Designing a nanobody against an EthD family reductase

A methionine on a helix of the target lay in the middle of the site, with a phenylalanine to one side and an aspartate next to it in the chain. The target was an EthD family reductase from an unclassified Desulfovibrio, possibly a single domain of the protein, and the binder was a nanobody. Every structure and binding outcome described here was computed, and none was measured.

Target sequence: MALKVIISYDGTGKDRFDRGYYCKNHIPHVRRVWEPFGLLDIRPFFPGIEREAQGTICISQCVFKDKAAMEAAFAAPGTQELMDDIPNFTDLPMQAGILSAMES

Starting nanobody: QVQLQESGGGLVQPGGSLRLSCAASGLTAKNYYWSWYRQAPGKERELVATTFNYISSSQYADSVKGRFTISRDNAKNTVSLQMNSLKPEDTAVYYCNLVVPTRGGRYDYWGQGTQVTVSS

Computed backbone of the complex, before any changes:
């Protein structure tokens, strides 16, 4: 069963977040490092008009083949390069969480 | 400035265990990661384990995988290395390392090192 992971950055509209660099540089770099370990998809979102208050200013939804794939990707040597790239687009802390769907 | 203090080294018999700890003071960054390195006499410093403060993941050198466990406590700004099934070849000075990535570079912070000796 595919596993969804949310990468998020919380802040305000005054916090630096270089959307162009993120979409054109960071996201392709994530694909290069994590796809060999089972990343199936990554999609960035920039939440809407309330960004000037404290809130989430960027979300990336990652889809991994399964939990083992996610764990292997996070442990891959190239993941350090992804973490080292964060200051090139933001000073905000990265947060990561696994999405649990409501069972119904 | 960031300062790191290691503890927990010592002399242990083969097959024994030790737990190393490292505490950071002055740490204000939100994105950073910890590593343990070791350096045996006459050898280059080598990476032993890495853990990130913001994802649940750890990396290990092949020579220690399954025997060593890196862990962190973000509330206390500490990292630990549990070393089990120790061998004479694990004898080295162990260094705590904290990395803060920056635009175009990084800050590397190092502890003074703690000696681990595995001998009969």
């Amino acid at each position: 069963m595919a596993l969804k992971v949310i990468i998020s950055y919380d802040g305000t509209g005054k916090d630096r977040f270089d959307r162009g660099y993120y979409c054109k540089n960071h996201i392709p770099h994530v694909r290069r490092v994590w796809e060999p370990f089972g990343l199936l998809d990554i999609r960035p979102f920039f939440p809407g008009i309330e960004r000037e208050a404290q809130g989430t200013i960027c979300i990336s939804q990652c889809v991994f083949k399964d939990k083992a794939a996610m764990e292997a990707a996070f442990a891959a040597p190239g993941t350090q390069e992804l973490m080292d790239d964060i200051p090139n687009f933001t000073d905000l802390p990265m947060q990561a969480g696994i999405l649990s769907a409501m069972e119904s | 400035q960031v300062q790191l203090q290691e503890s927990g080294g010592g002399l242990v018999q083969p097959g024994g265990s030790l737990r190393l700890s490292c505490a950071a003071s002055g740490l204000t960054a939100k994105n950073y990661y910890w590593s343990w390195y070791r350096q045996a006499p006459g050898k280059e410093r080598e990476l032993v384990a890495t853990t990130f403060n913001y994802i649940s993941s750890s990396q290990y050198a092949d020579s220690v995988k399954g025997r060593f466990t890196i862990s962190r406590d973000n509330a206390k700004n500490t990292v630990s290395l549990q070393m089990n099934s120790l061998k004479p070849e694990d004898t080295a000075v162990y260094y705590c390392n904290l990395v803060v990535p920056t635009r175009g570079g990084r800050y590397d912070y190092w502890g003074q090192g703690t000696q681990v000796t595995v001998s009969s």

Residues are numbered sequentially along each chain, without an antibody numbering scheme. In the starting model, the binder's CDR2 loop laid Phe52 and Tyr54 against that methionine, target Met83, and Ile55 against target Phe74. In CDR1, Tyr33 hydrogen-bonded to target Gln80 and Asp84, while Lys30 and Asn31 met the target loop around Pro93. CDR3 reached toward target Pro87 and Arg16. Each variant was made from the best design so far, called the reference, and compared with it.

1. The substitution examined was Pro101→Leu in CDR3, and predicted binding worsened. The proline had rested against target Asp84 and Pro87. Leucine is also nonpolar, but it is larger and leaves the backbone freer. The variant could not be placed reliably on the target, so there were no new contacts to explain the loss. The starting design remained the reference.

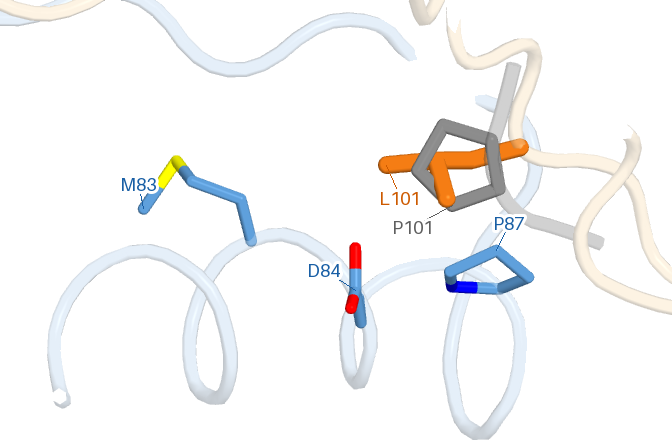
Pro101→Leu near target Met83, Asp84 and Pro87, with the old side chain in gray, the new one in orange and target residues in blue. Only one of the repeated predictions is pictured each time, with dashes for its possible hydrogen bonds; some don't hold up in repeat predictions, and the text doesn't count them.

2. The variant carrying Gln59→Arg in CDR2 and Pro101→Ile in CDR3 lost predicted affinity. Gln59 had touched target Ala75 and hydrogen-bonded to the backbone of Ala75 and Ala76. Arginine is longer and charged, and might have fitted that spot poorly, but Pro101 had been removed from target Asp84 and Pro87 at the same time. No dependable complex emerged, and neither substitution was kept.

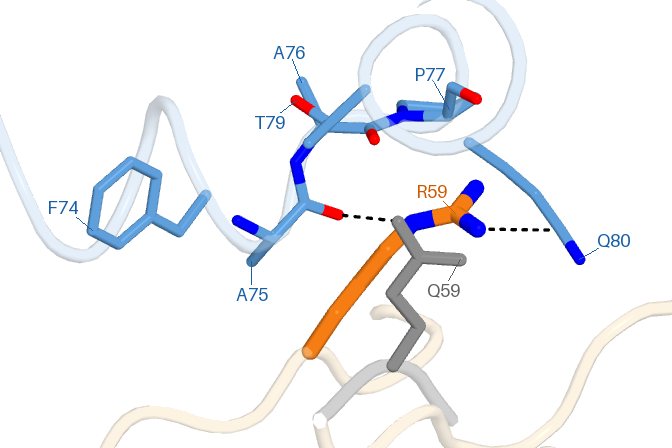
Gln59→Arg beside target Phe74, Ala75, Ala76, Pro77, Thr79 and Gln80.

3. The model indicated that Phe52→Arg in CDR2, together with Pro101→Lys, weakened the interface. Phe52 had lain against target Gln80 and Met83. An aromatic ring suits a methionine neighbor, whereas a charged group is costly to bury there. Lysine might have been expected to pair with target Asp84, but the binding arrangement was too uncertain to show this or to assign the loss. The reference was unchanged.

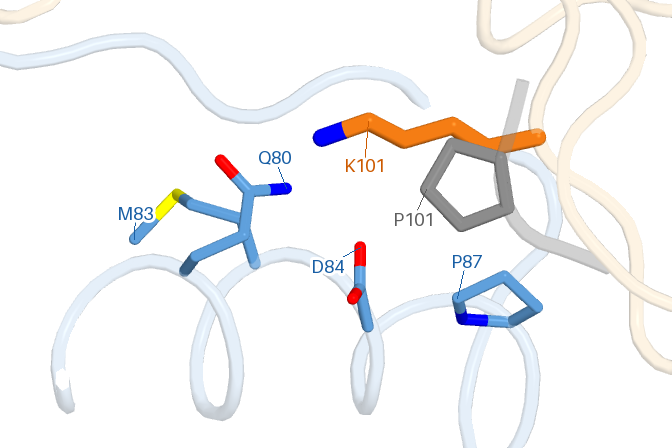
Pro101→Lys near target Gln80, Met83, Asp84 and Pro87.

4. Against the reference, the variant with Phe52→Tyr and, in CDR3, Arg106→Lys won on predicted affinity. Tyrosine preserved the ring's contact with target Met83, though the contact with Gln80 faded. Arg106 had only grazed target Gln80 and Asp84, whereas Lys106 formed a salt bridge with Asp84. Since both residues are positive, the difference presumably lay in reach and geometry. The salt bridge was a plausible source of the gain, but the substitutions were not tested separately. Both entered the new reference.

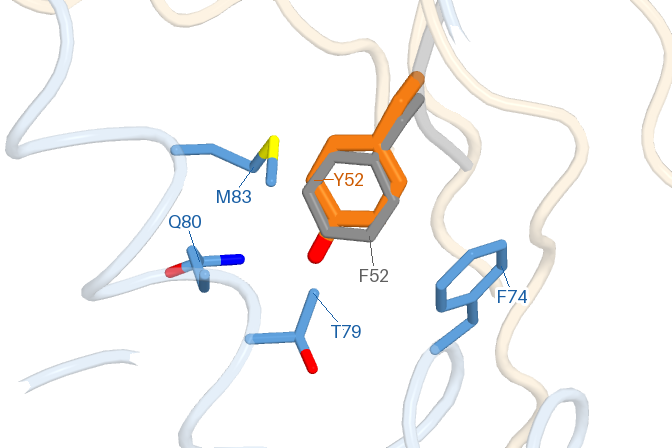
Phe52→Tyr among target Phe74, Thr79, Gln80 and Met83.

5. With Ile55→Leu and Ser58→Asn in place in CDR2, predicted binding rose. In the reference, Ile55 had only skimmed the target. Leucine, which branches farther from the backbone, settled against target Phe74, Met83 and Met94, a nonpolar patch well suited to it. Position 58 stayed at the fringe of target Ala75. Nearby, binder Tyr52 gained contact with target Thr79 and binder Ser57 with Glu71, while Gln59 lost its hydrogen bond to the Ala75 backbone. The contacts suggested leucine as the likelier contributor, and both substitutions were carried forward.

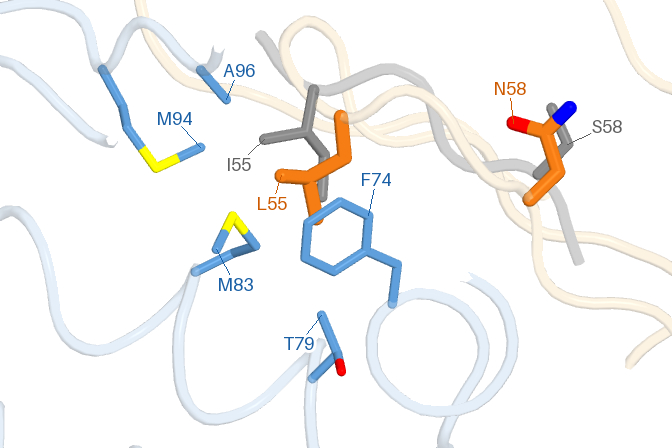
Ile55→Leu and Ser58→Asn, with target Phe74, Thr79, Met83, Met94 and Ala96.

6. According to the structural model, Leu55→Trp with Lys106→Asn decreased binding. Tryptophan kept the leucine's partners and also reached target Ile7, Trp34 and Ala96. Asn106 hydrogen-bonded to target Asp84 in place of the salt bridge, and binder Asn31 lost contact with target Pro93. The wider nonpolar contact may have failed to repay the lost charge pairing, or the large ring may have carried a cost of its own. The reference kept Leu55 and Lys106.

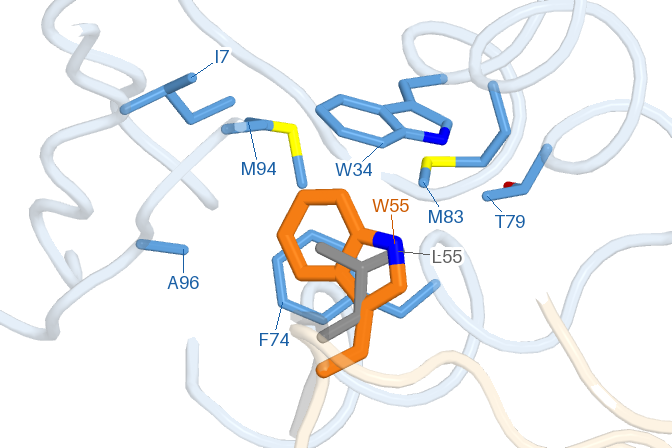
Leu55→Trp among target Ile7, Trp34, Phe74, Thr79, Met83, Met94 and Ala96.

7. The substitution considered here was Val99→Arg in CDR3, and predicted binding improved. The short valine had scarcely reached target Asp84, but arginine spanned the gap and formed a salt bridge, while Lys106 gave up its own. Binder Asn31 exchanged a hydrogen bond to the backbone of target Met94 for one to that of Asp91. The backbone of binder Gly104 bonded to target Asn88, and Lys30 left target Pro93. Because this substitution was made alone, the gain belonged to it, probably through better pairing with Asp84 and the accompanying adjustments. This variant became the reference.

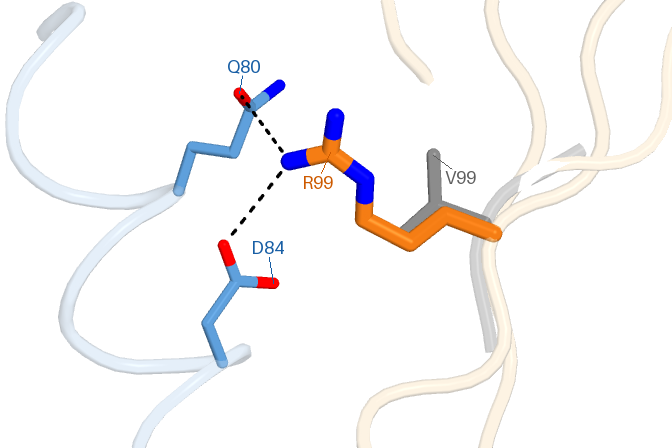
Val99→Arg beside target Gln80 and Asp84.

8. The variant with Tyr33→Phe in CDR1 and Arg103→Gly in CDR3 lost a great deal of predicted affinity. Phenylalanine still lay against target Gln80 and Met83, but without the hydroxyl it lost the hydrogen bond and contact with Asp84. Glycine removed an unfavorable approach between binder Arg103 and target Arg16, yet also surrendered the contact with Arg16 and nearly all of that with Pro87. The bond from binder Gly104 to target Asn88 disappeared, although Lys30 returned to target Pro93. Either substitution could have been costly, and both were discarded.

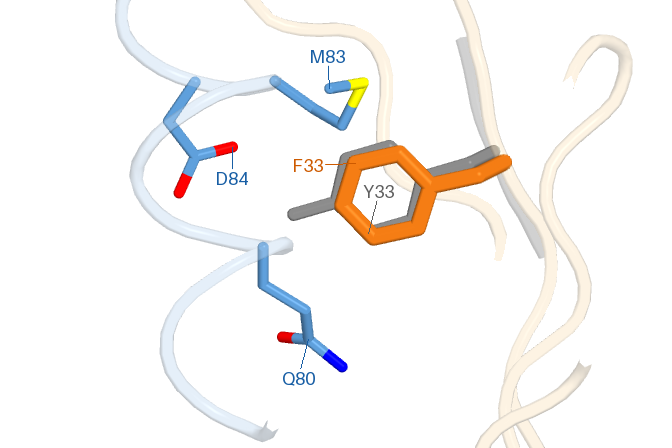
Tyr33→Phe beside target Gln80, Met83 and Asp84.

9. In the model, Tyr54→Glu with Leu55→Pro greatly weakened the interface. Tyr54 had covered target Pro93, Met94 and Gln95. Glutamate instead met Gln95 and Ala96, hydrogen-bonding to the Ala96 backbone. Pro55 touched target Phe74 and Ala96 but neither methionine, and binder Ser57 drew away from target Glu71. The new hydrogen bond apparently did not compensate for uncovering so much nonpolar surface. The reference stood.

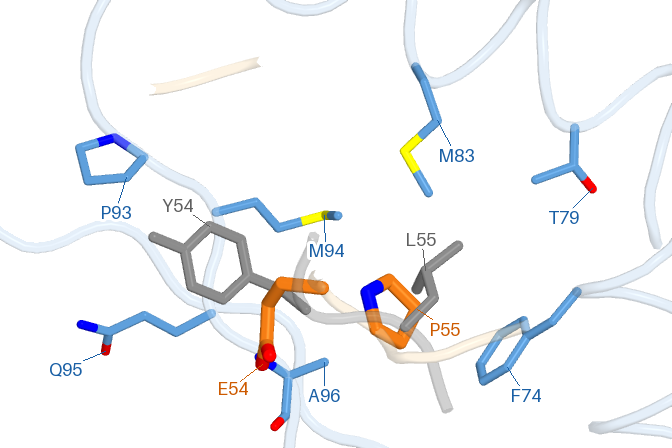
Leu55→Pro and Tyr54→Glu, with target Phe74, Thr79, Met83, Pro93, Met94, Gln95 and Ala96.

10. Compared with the reference, the variant with Tyr33→Val and Ser35→Arg in CDR1 lost heavily on predicted affinity. Valine made no lasting contact where tyrosine had engaged target Gln80, Met83 and Asp84. Arg35, like the serine before it, merely brushed target Gln80. Contacts shifted at binder Lys30, Asn31 and Tyr54, and Leu55 lost target Met83. Valine was probably too short to do the tyrosine's work, although a cost from the arginine could not be excluded. Neither was retained.

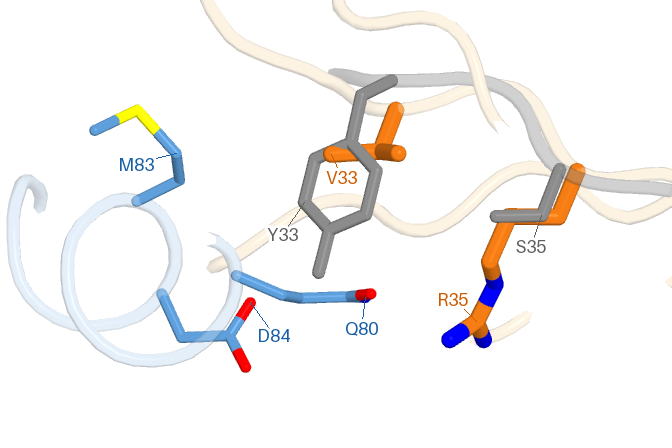
Tyr33→Val and Ser35→Arg near target Gln80, Met83 and Asp84.

11. With Pro101→Leu and Arg103→Thr in CDR3, computed binding rose. Arg103 had held its positive charge close to target Arg16. The small, neutral threonine instead hydrogen-bonded to target Arg16 and Asp91, and its backbone also bonded to Asp91. Leu101 kept contact with target Pro87 but left Asp84, with which binder Lys106 regained its salt bridge. Binder Tyr54 lost target Pro93, and Gly104 lost its bond to target Asn88. Pro101→Leu alone had fared worse in the starting design, so replacing repulsion with hydrogen bonds at position 103 was the likelier explanation, though the background had also changed. Both substitutions joined the reference.

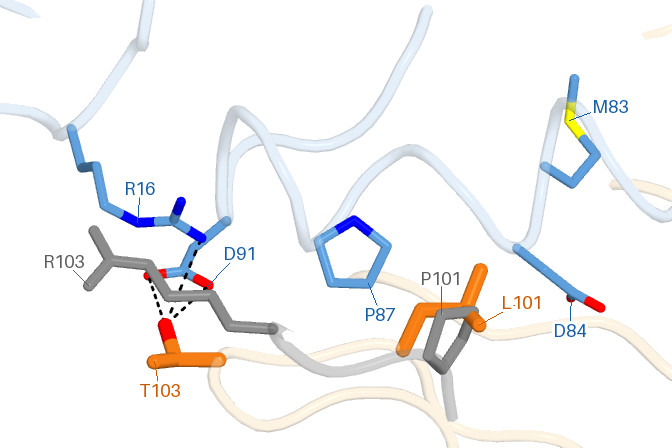
Arg103→Thr and Pro101→Leu, with the old binder laid onto the new pose beside target Arg16, Met83, Asp84, Pro87 and Asp91.

12. By the structural prediction, Thr102→Tyr with Gly105→Leu in CDR3 decreased binding. Both original residues had been marginal to the interface. Tyr102 now leaned on target Asp91, while Leu105 remained at the edge of Pro87. Binder Gly104 gained a backbone hydrogen bond with target Pro87, but Thr103 lost its bond to target Arg16. The added bulk may have nudged the loop out of a better arrangement, and the variant was set aside.

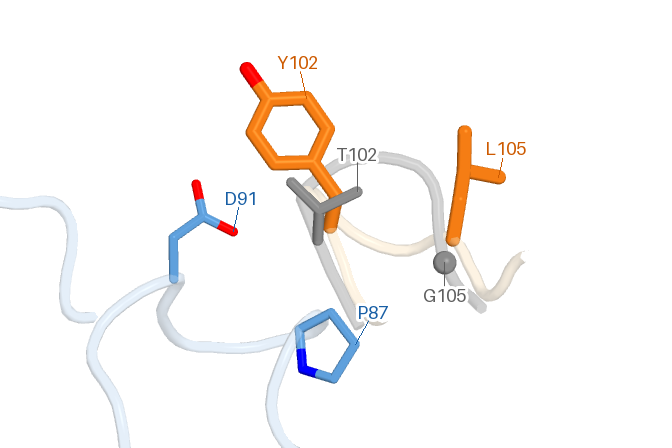
Thr102→Tyr and Gly105→Leu near target Pro87 and Asp91.

13. It was Tyr33→Asp that was examined here, and predicted binding worsened sharply. Tyrosine had rested on target Gln80 and Met83 and hydrogen-bonded to Asp84. Aspartate held no consistent contact, and the binder adopted a different pose. Losing the ring and bringing a negative charge toward target Asp84 could both have contributed. This single substitution showed how much the modelled interface depended on position 33, and the reference kept its tyrosine.

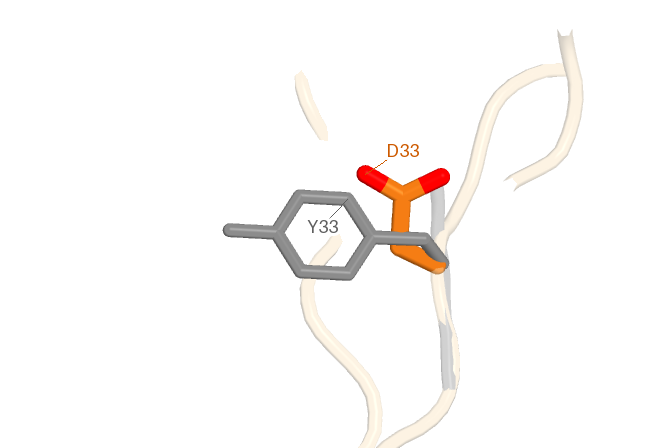
Tyr33→Asp, with the old binder laid onto the new pose and no target residue close enough to be drawn.

14. The variant with Thr50→Gly and Ser57→Asp in CDR2 suffered a large loss of predicted affinity. Thr50 had hydrogen-bonded to target Gln80, which a glycine, lacking a side chain, could not do in the same way. Ser57 had touched target Glu71 and Phe74 and bonded to the Glu71 backbone, so aspartate there risked repulsion from the glutamate. These explanations remained conjectures because the model found no trustworthy placement. Neither substitution was adopted.

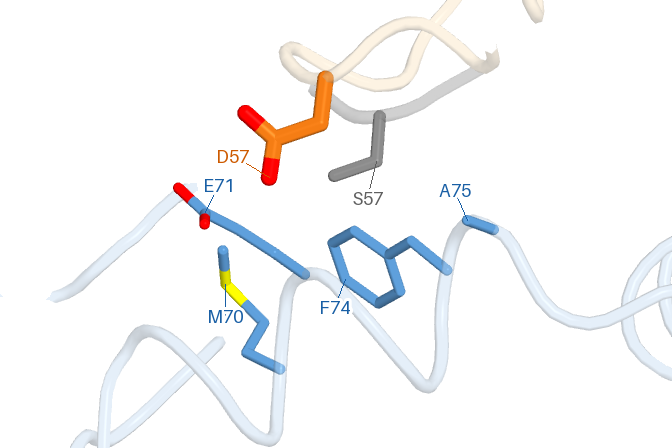
Ser57→Asp near target Met70, Glu71, Phe74 and Ala75.

15. The model indicated that Tyr54→Glu with Gly105→Leu severely weakened the interface. Tyr54 had lain on target Met94 and Gln95, while Gly105 had only grazed Pro87. The variant gave no reliable complex. Both variants containing Glu54 had now fared very poorly, consistent with a preference for a ring over a negative charge there. Leu105 had also appeared in an earlier loss, however, so the cause was not isolated. The reference was retained.

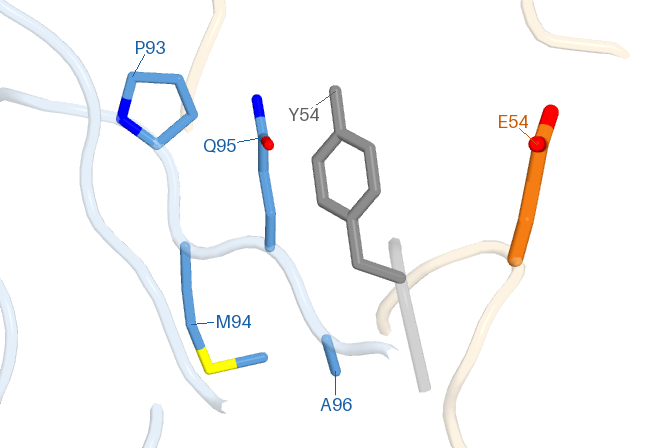
Tyr54→Glu, with the variant laid onto the earlier design's pose beside target Pro93, Met94, Gln95 and Ala96.

16. Against the reference, the variant with Leu55→Pro and Ser56→Gln in CDR2 lost on predicted affinity. Proline this time kept the contacts with target Phe74, Met83 and Met94, while Gln56 lost the serine's faint touch on Met70 and Phe74. Binder Ser57 left target Glu71 and bonded to the Phe74 backbone instead, and Leu101 gained contact with target Met83. These exchanges did not clearly explain the loss, though proline may have constrained the loop unfavorably. The substitutions were not kept.

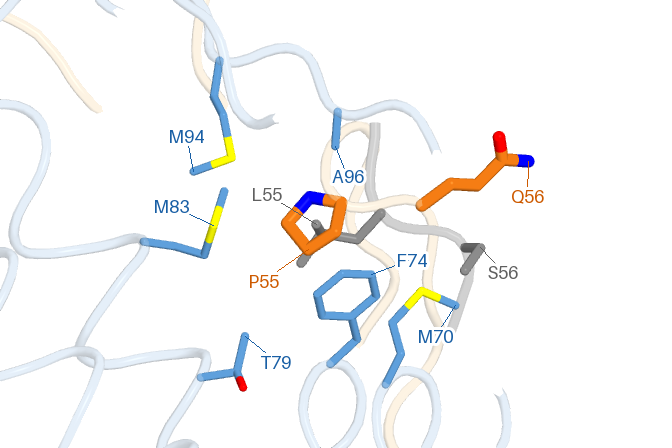
Leu55→Pro and Ser56→Gln, with target Met70, Phe74, Thr79, Met83, Met94 and Ala96.

The best design overall was variant 11, which carried Phe52→Tyr, Ile55→Leu, Ser58→Asn, Val99→Arg, Pro101→Leu, Arg103→Thr and Arg106→Lys. It was predicted to bind far better than the starting nanobody, and its interface was modelled with confidence.

Final nanobody: QVQLQESGGGLVQPGGSLRLSCAASGLTAKNYYWSWYRQAPGKERELVATTYNYLSSNQYADSVKGRFTISRDNAKNTVSLQMNSLKPEDTAVYYCNLRVLTTGGKYDYWGQGTQVTVSS

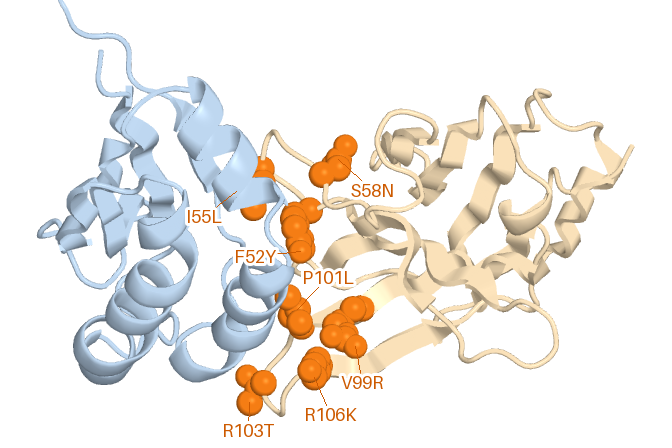
The whole final complex, with the target in pale blue, the binder in pale orange and side chains that differ from the start as orange spheres.

The predictions favored a binder that covered the target's nonpolar patch and matched the charges beside it. Over target Phe74, Met83 and Met94, they favored aromatic residues at binder positions 52 and 54 and leucine at 55. Target Asp84 was best served by binder Tyr33, which supplied both a ring for Gln80 and Met83 and a hydrogen bond, together with the long positive side chains of Arg99 and Lys106. Near target Arg16 and Asp91, the favored residue was a small, neutral hydrogen bonder, binder Thr103, with Leu101 resting on target Pro87. Binder Thr50 and Ser57 supplied hydrogen bonds to target Gln80 and the Glu71 backbone.

The clearest thing to avoid was replacing binder Tyr33, since every variant that did so was predicted to bind far worse. Evidence from paired substitutions also argued, less firmly, against arginine at binder position 52, acidic residues at 54 and 57, proline at 55, added bulk at 102 and 105, and a positive charge facing target Arg16.